# Mutating a minibinder against an OmpR/PhoB-type domain

The target is an OmpR/PhoB-type domain-containing protein from an unclassified Arthrobacter.

Target sequence: MQLAAPTGSPSLSRRAVRYEGSYGSIELRGSTLRINGAPVRLAPAPLAVFGALLEARGAVLTRAHLASILPGVADAHALDMTVSRLRKALPDPRLVATVVKRGYRIPV

Starting binder: MSLEELFEKRIKEQEESGNYTIDQIIEDVFNEGKKQGEKEAKKEIKELVKKYIGDDYSPEALDDLLEYLANQ

Predicted starting complex, target first:
């Protein structure tokens, strides 16, 4: 299932993705993110990355896969910088974990 | 045991579990190392990550994680 702009695919933007992880209860509905019930605001690129990790429900996503959802910022270094921005915006940076030589995941 | 020995032990244990994350190893080693001094622990962990992990974990991400853990 692919996330799309609200005007093009409104049913996807209304669906909530919920995940209970080691470092918190996470809910994403459209662009509205809550962690442990508190709203968290993310810029579009960090939000896209976090949304993909949530859809994976703790599975490891490769850097190549994550880069493919960020047109215009498509190399591994630019992805790592986006993940760095994501971690800084989260209430706990442990919500995104690095899997050496593989990529990233939300810890279970 | 030294922090390096602990770091290597945790890498081996995580590889055997099949669900390996470097973030969990850094946290465990930092929590042990800060008992002897927080600034020294941060310095040693940065060297260990560079030595054993290399570029697969960015220095900026490591600084952010260590700062978070120190403020817990």
């Amino acid at each position: 299932m692919q996330l799309a702009a609200p005007t093009g695919s409104p049913s996807l933007s209304r669906r909530a993705v919920r995940y209970e992880g080691s470092y918190g209860s996470i809910e994403l509905r459209g662009s509205t993110l809550r962690i442990n019930g508190a709203p968290v605001r993310l810029a579009p690129a960090p939000l896209a990355v976090f949304g993909a990790l949530l859809e994976a429900r703790g599975a490891v996503l490769t850097r190549a896969h994550l880069a493919s959802i960020l047109p215009g910022v498509a190399d591994a270094h630019a992805l790592d910088m986006t993940v760095s921005r994501l971690r800084k915006a989260l209430p706990d940076p442990r919500l995104v974990a690095t899997v050496v030589k593989r990529g990233y995941r939300i810890p279970v | 045991m030294s922090l390096e020995e602990l770091f290597e032990k945790r890498i081996k244990e995580q590889e055997e579990s099949g669900n390996y994350t470097i973030d969990q190893i850094i946290e465990d080693v930092f929590n042990e190392g800060k008992k002897q001094g927080e600034k020294e622990a941060k310095k040693e962990i940065k060297e260990l990550v560079k030595k054993y992990i290399g570029d697969d974990y960015s220095p900026e991400a490591l600084d952010d994680l260590l700062e978070y853990l120190a403020n817990q």

Every structure and outcome here is a computed prediction, and no binding was measured.

## Step 1: N19->M and D64->E

Binder loop residue N19 hydrogen-bonds to target R105, while D64 in helix 4 grazes target K88. True or false: compared with the starting design, N19->M with D64->E changes predicted binding very little.

Result: False; predicted binding deteriorates. The variant cannot be placed reliably on the target. Methionine lacks asparagine's polar amide, but either mutation could be responsible.

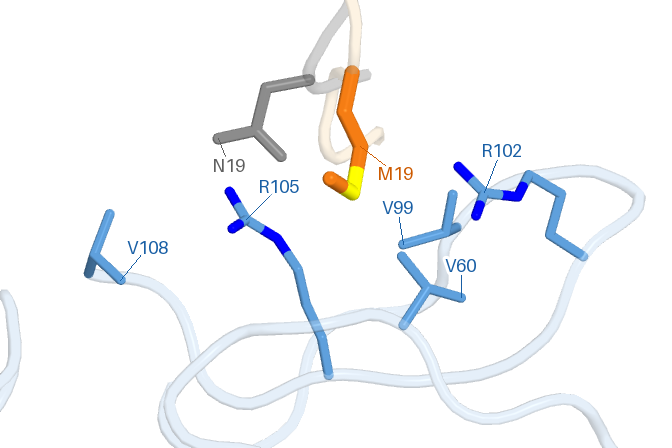
N19->M near target R102 and R105, with the old side chain gray, the new one orange and target residues blue. In every panel, a dashed line is a polar contact in that particular model; the text counts only contacts that most of the models share.

## Step 2: Y57->R and L69->F

Binder loop residue Y57 rests against target T98, and L69 in helix 4 brushes target R94. What is the predicted outcome of Y57->R with L69->F?

Result: A large reduction in modelled binding, with no dependable pose. A positive charge may be unwelcome near target R87, though the bulkier phenylalanine could also contribute.

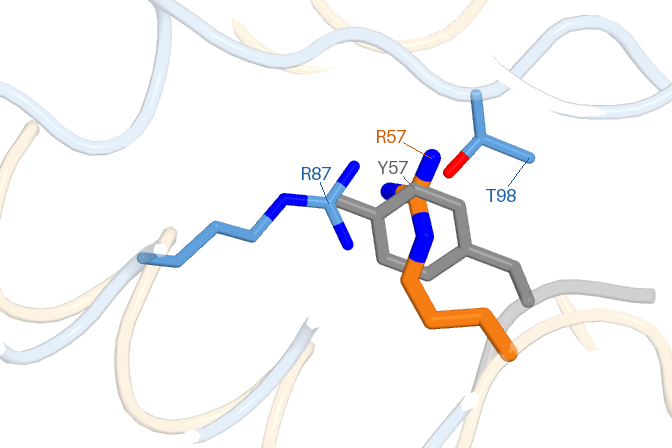
Y57->R laid onto the earlier pose, beside target R87 and T98.

## Step 3: Y68->R

Y68, in binder helix 4, lies against target D92 and P93 and hydrogen-bonds to D92. Would you expect Y68->R to destabilise the complex?

Result: Yes, it is predicted to be much less stable, and its arrangement becomes uncertain. Arginine could pair with D92, but probably misses the ring's packing and brings positive charge close to target R94.

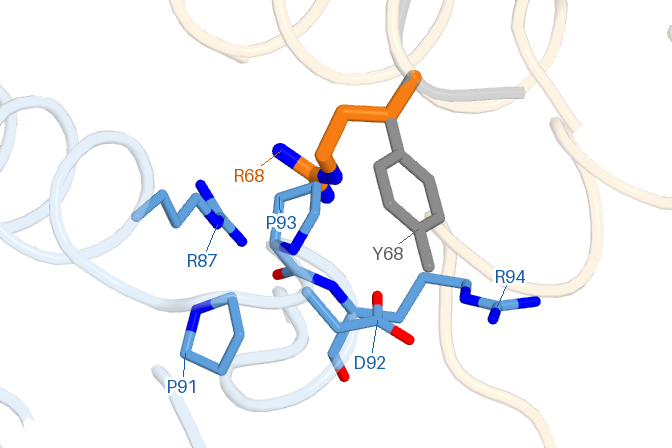
Y68->R laid onto the earlier pose, near target D92, P93 and R94.

## Step 4: Y20->L

Binder loop residue Y20 leans on target V100. Is the Y20->L variant predicted to bind worse?

Result: No, far better in the model. Leucine still packs against V100 and adds a hydrogen bond between their backbones, although binder T21 loosens from target A97. The smaller side chain may let the loop settle closer. This variant becomes the current lead.

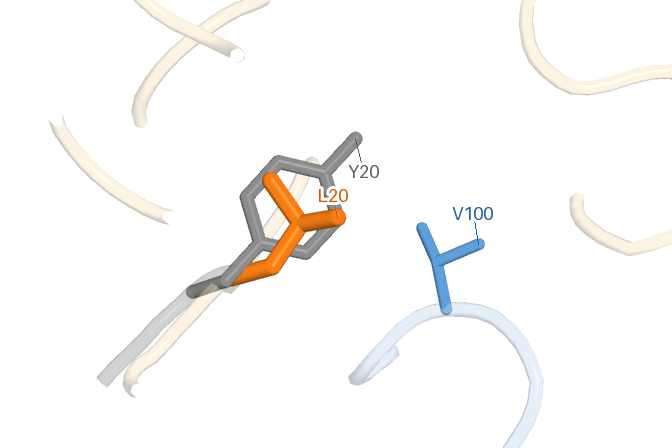
Y20->L beside target V100.

## Step 5: T21->S and D23->E

Binder loop residue T21 skims target A97, T98, V99 and R105. D23, in helix 2, salt-bridges target R87, packs against A97 and hydrogen-bonds to the T98 backbone. Relative to the current lead, would T21->S with D23->E be expected to raise or lower binding?

Result: Lower it sharply, most likely. E23 keeps aspartate's contacts and adds more with T98, while S21 makes only faint contact. However, binder L20 loses target V100, and binder D56 loses its salt bridge to target R63, suggesting the binder has shifted.

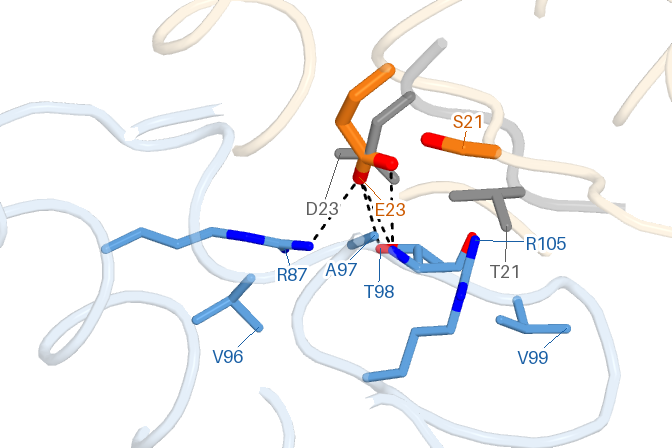
T21->S and D23->E near target R87, A97 and T98.

## Step 6: D23->E

Here binder D23, which links target R87, A97 and T98, changes alone. True or false: D23->E makes little difference to predicted binding.

Result: False; predicted binding weakens. Despite E23's extra T98 contacts and some gains elsewhere, binder L20 and I22 lose their backbone hydrogen bonds to target V100 and T98. Glutamate's additional carbon probably nudges the two backbones apart.

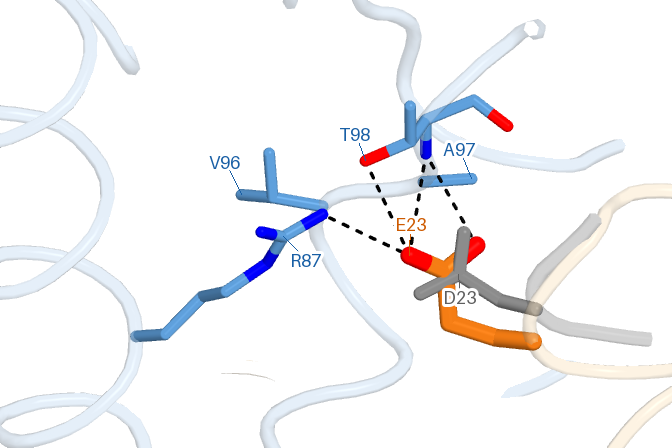
D23->E among target R87, V96, A97 and T98.

## Step 7: D23->E and L69->P

Binder D23 pairs with target R87, and L69 only just reaches target R94. What does the model give for D23->E with L69->P?

Result: A steep fall in predicted binding, with no trustworthy placement. D23->E is already unfavorable alone, and proline, which lacks a backbone NH, may also disrupt the end of helix 4.

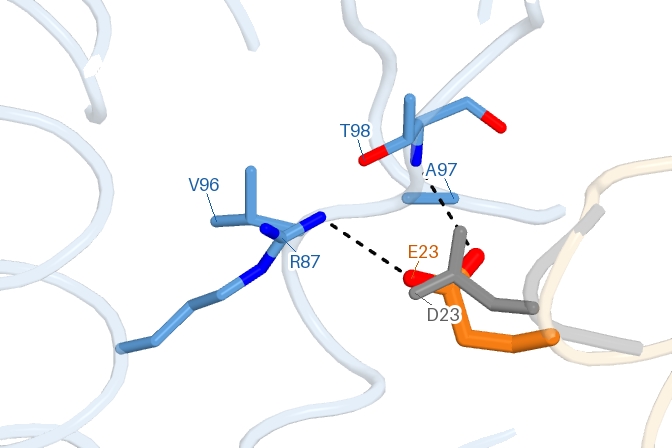
D23->E with target R87, A97 and T98.

## Step 8: D23->Q and Y68->K

Binder D23 salt-bridges target R87. In the current lead, Y68 covers target D92, P93 and R94, hydrogen-bonding to D92 and R94. Would you expect D23->Q with Y68->K to destabilise the complex?

Result: Yes, severely, according to the prediction, which finds no convincing pose. Glutamine cannot form a salt bridge, and lysine replaces a ring with a flexible positive chain. Either loss could matter.

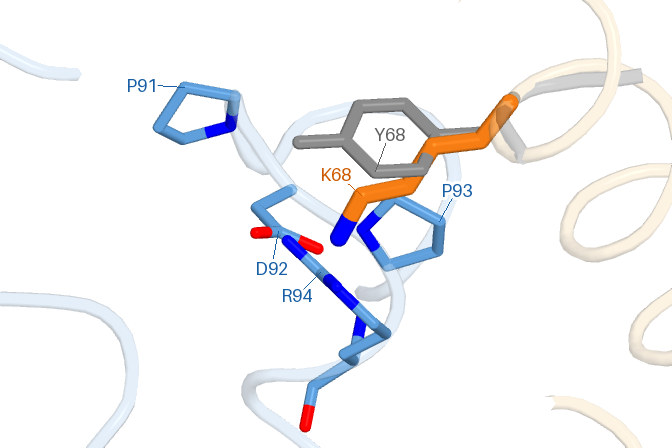
Y68->K laid onto the earlier pose, near target D92, P93 and R94.

## Step 9: G18->D and N19->E

In the binder loop, G18 and N19 lightly touch target R102 and R105, respectively. Is the G18->D, N19->E variant predicted to bind worse?

Result: No, about equally in the model. D18 salt-bridges R102 and meets target V60, and both new residues make backbone hydrogen bonds to R105. Binder L20 lets go of target V100, so gains and losses may cancel. The current lead stays.

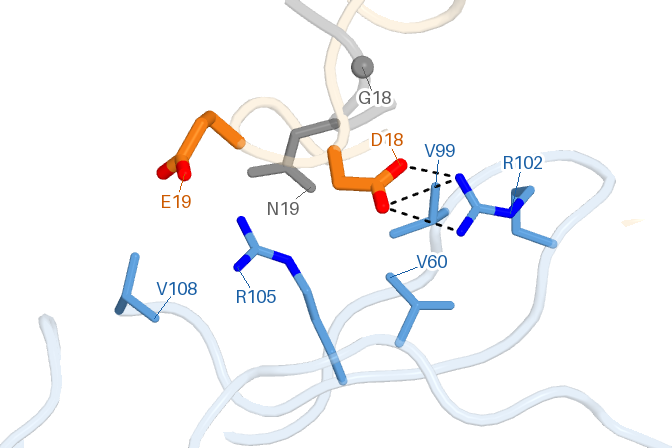
G18->D and N19->E near target R102 and R105, with the old binder laid onto the new pose.

## Step 10: L20->S and Y68->H

Binder L20 holds target V100 through packing and a backbone hydrogen bond, while Y68 spans target D92 to R94. Would L20->S with Y68->H be expected to raise or lower binding?

Result: Lower it greatly, the model suggests. S20 makes no lasting contact, and H68 keeps D92 and P93 but loses R94. Reduced packing is a plausible cause, though the two effects cannot be separated.

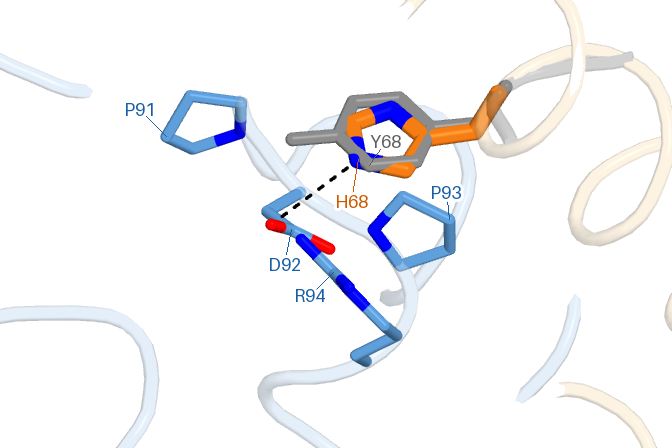
Y68->H beside target D92, P93 and R94.

## Step 11: T21->D

Binder T21 sits loosely against target A97, T98, V99 and R105. True or false: T21->D leaves predicted binding nearly unchanged.

Result: False; predicted binding declines, even though D21 forms a salt bridge with R105. The contacts do not explain this. Perhaps the loop prefers a branched, uncharged residue here.

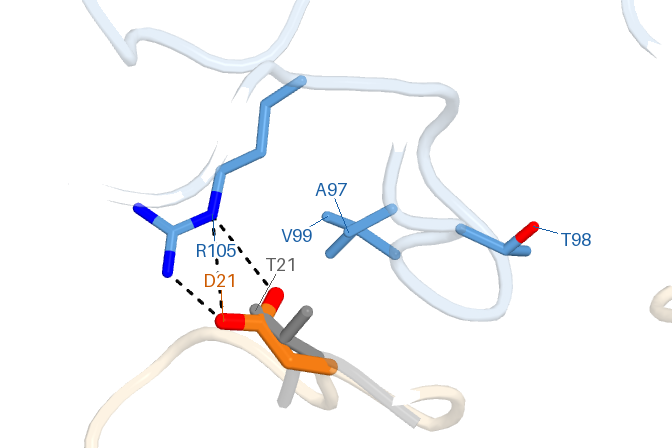
T21->D near target A97, T98, V99 and R105.

## Step 12: D56->Y

Binder loop residue D56 salt-bridges and hydrogen-bonds to target R63, packs against V100 and hydrogen-bonds to the K101 backbone. What is the predicted effect of D56->Y?

Result: A large drop in computed binding. Tyrosine lies against V100 and K101 but makes none of those polar links. This site appears to need a compact acid more than extra packing.

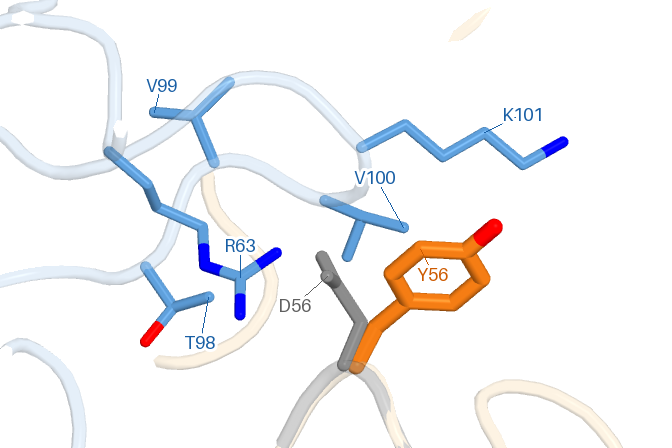
D56->Y among target R63, V100 and K101.

## Step 13: L20->Y and A61->D

Binder L20 packs against and backbone-bonds to target V100, while A61 in helix 4 scarcely reaches target R87. Would you expect L20->Y with A61->D to destabilise the complex?

Result: No, it is predicted to be stabilised. Y20 gives up V100 and only grazes target V99, but D61 salt-bridges R87 and hydrogen-bonds to target S84. Binder T21 and Y57 also gain packing. Since leucine beat tyrosine earlier, D61 plausibly helps, though it is never tested alone. Both mutations enter the current lead.

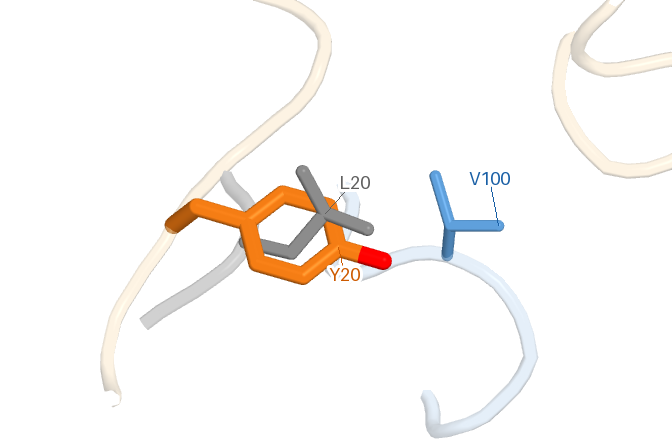
L20->Y next to target V100.

## Step 14: Y20->F and E27->P

Binder Y20 brushes target V99, and E27 in helix 2 salt-bridges target R94. Is the Y20->F, E27->P variant predicted to bind worse?

Result: Yes, worse in the model. F20 recovers the packing and backbone bond with target V100, but P27 loses the salt bridge, and binder Y57 leaves target R87. The missing charge, or proline straining the helix, may outweigh the recovery.

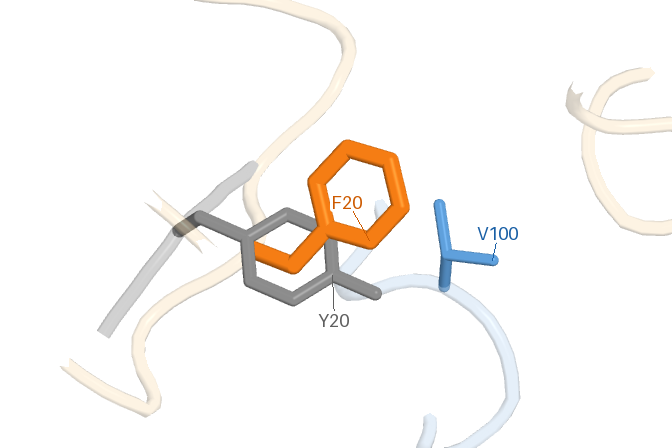
Y20->F next to target V100.

## Step 15: I53->L

I53, in binder helix 3, nestles against target V100. Would I53->L be expected to raise or lower binding?

Result: Lower it, most likely. Leucine still meets V100, but binder Y57 loses its packing against target R87. Different branching may subtly reposition the following loop.

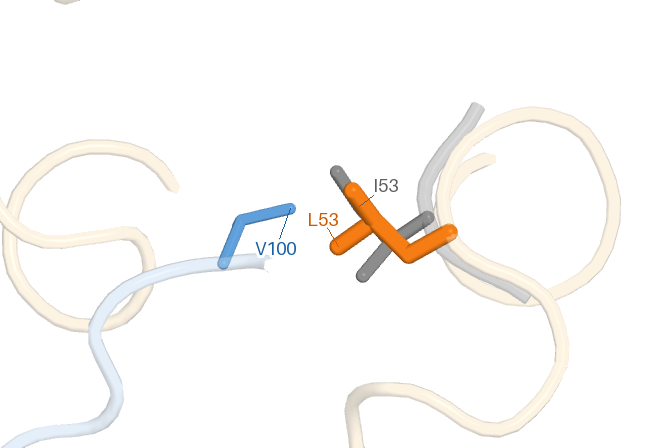
I53->L against target V100.

## Step 16: T21->I

Binder T21 now packs against target A97 and R105. True or false: T21->I changes predicted binding very little.

Result: True; predicted binding holds steady. Isoleucine keeps R105 but loses its packing with A97. It branches like threonine, suggesting that shape matters more here than the hydroxyl. The current lead keeps T21.

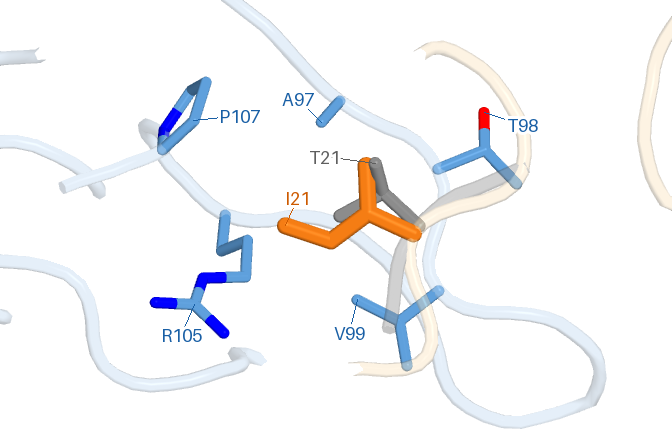
T21->I near target A97, R105 and P107.

## Step 17: Y20->E and Y68->F

Binder Y20 hardly contacts target V99, while Y68 lies across target D92, P93 and R94 and hydrogen-bonds to D92. What is the predicted outcome of Y20->E with Y68->F?

Result: An improvement in modelled binding. F68 keeps the packing without the hydrogen bond, and E20 still only grazes V99. Binder N19 gains a backbone hydrogen bond to target R105, while D56 loses its packing with target V100. Another acid may suit this basic surface, but neither mutation can be credited alone. Both join the current lead.

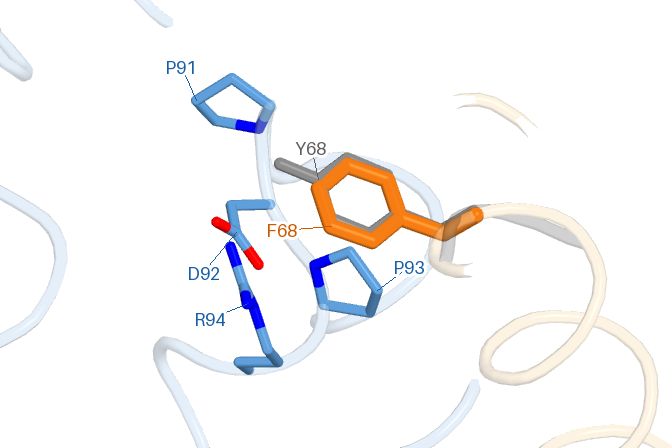
Y68->F over target D92, P93 and R94.

## Step 18: T21->I and D23->E

Binder T21 rests on target A97 and R105, and D23 engages target R87, A97 and T98. Would you expect T21->I with D23->E to destabilise the complex?

Result: Yes, it is likely destabilised. I21 adds target P107 and E23 adds T98 contacts, but binder Q14, N19 and Y57 lose target V100, R105 and R87, respectively. The earlier single mutations point toward glutamate's length as the cause.

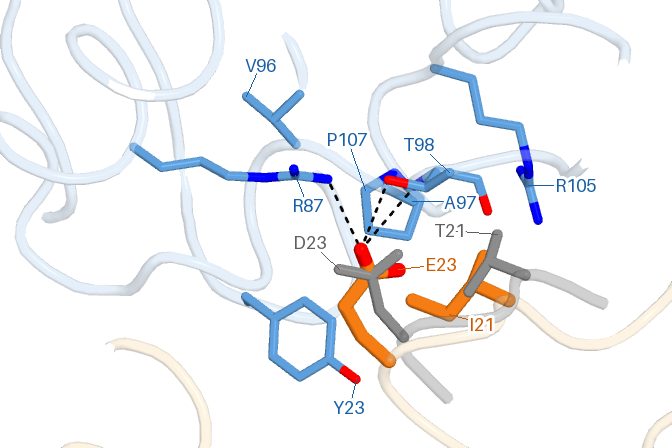
T21->I and D23->E near target R87, T98, R105 and P107.

## What this target wants from a binder

The best design comes from step 17 and carries Y20->E, A61->D and Y68->F. It is predicted to bind far better than the starting design, with a confidently modelled interface.

Final binder: MSLEELFEKRIKEQEESGNETIDQIIEDVFNEGKKQGEKEAKKEIKELVKKYIGDDYSPEDLDDLLEFLANQ

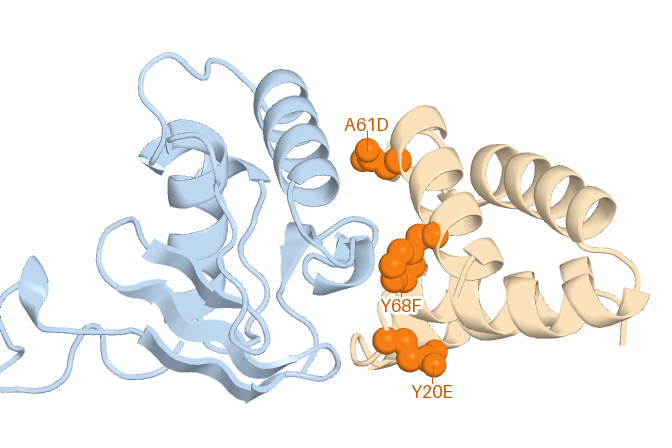
The final complex, with the target pale blue, the binder pale orange and side chains that differ from the start as orange spheres.

The predictions favor acidic side chains facing the target's basic ones. Binder D23 and D61 meet target R87, D56 meets R63, E27 meets R94, E60 and D64 meet K88, and E15 meets K101. Aspartate is preferred to glutamate at binder position 23, and to tyrosine at 56.

They also favor closely fitted packing. Binder I22 pairs its backbone with target T98 and joins I53 against V100, while Y57 rests on R87 and T98. Binder position 68 suits phenylalanine or tyrosine over target D92, P93 and R94, and position 21 accepts threonine or isoleucine. Position 20 depends on context: leucine helps on its own, yet the best design carries glutamate.

The predictions argue against arginine at binder position 68, aspartate at 21 and leucine at 53. Helical prolines and arginine at 57 are also suspect, though tested only in pairs. An added contact or salt bridge does not guarantee better predicted binding, especially when backbone hydrogen bonds are lost elsewhere.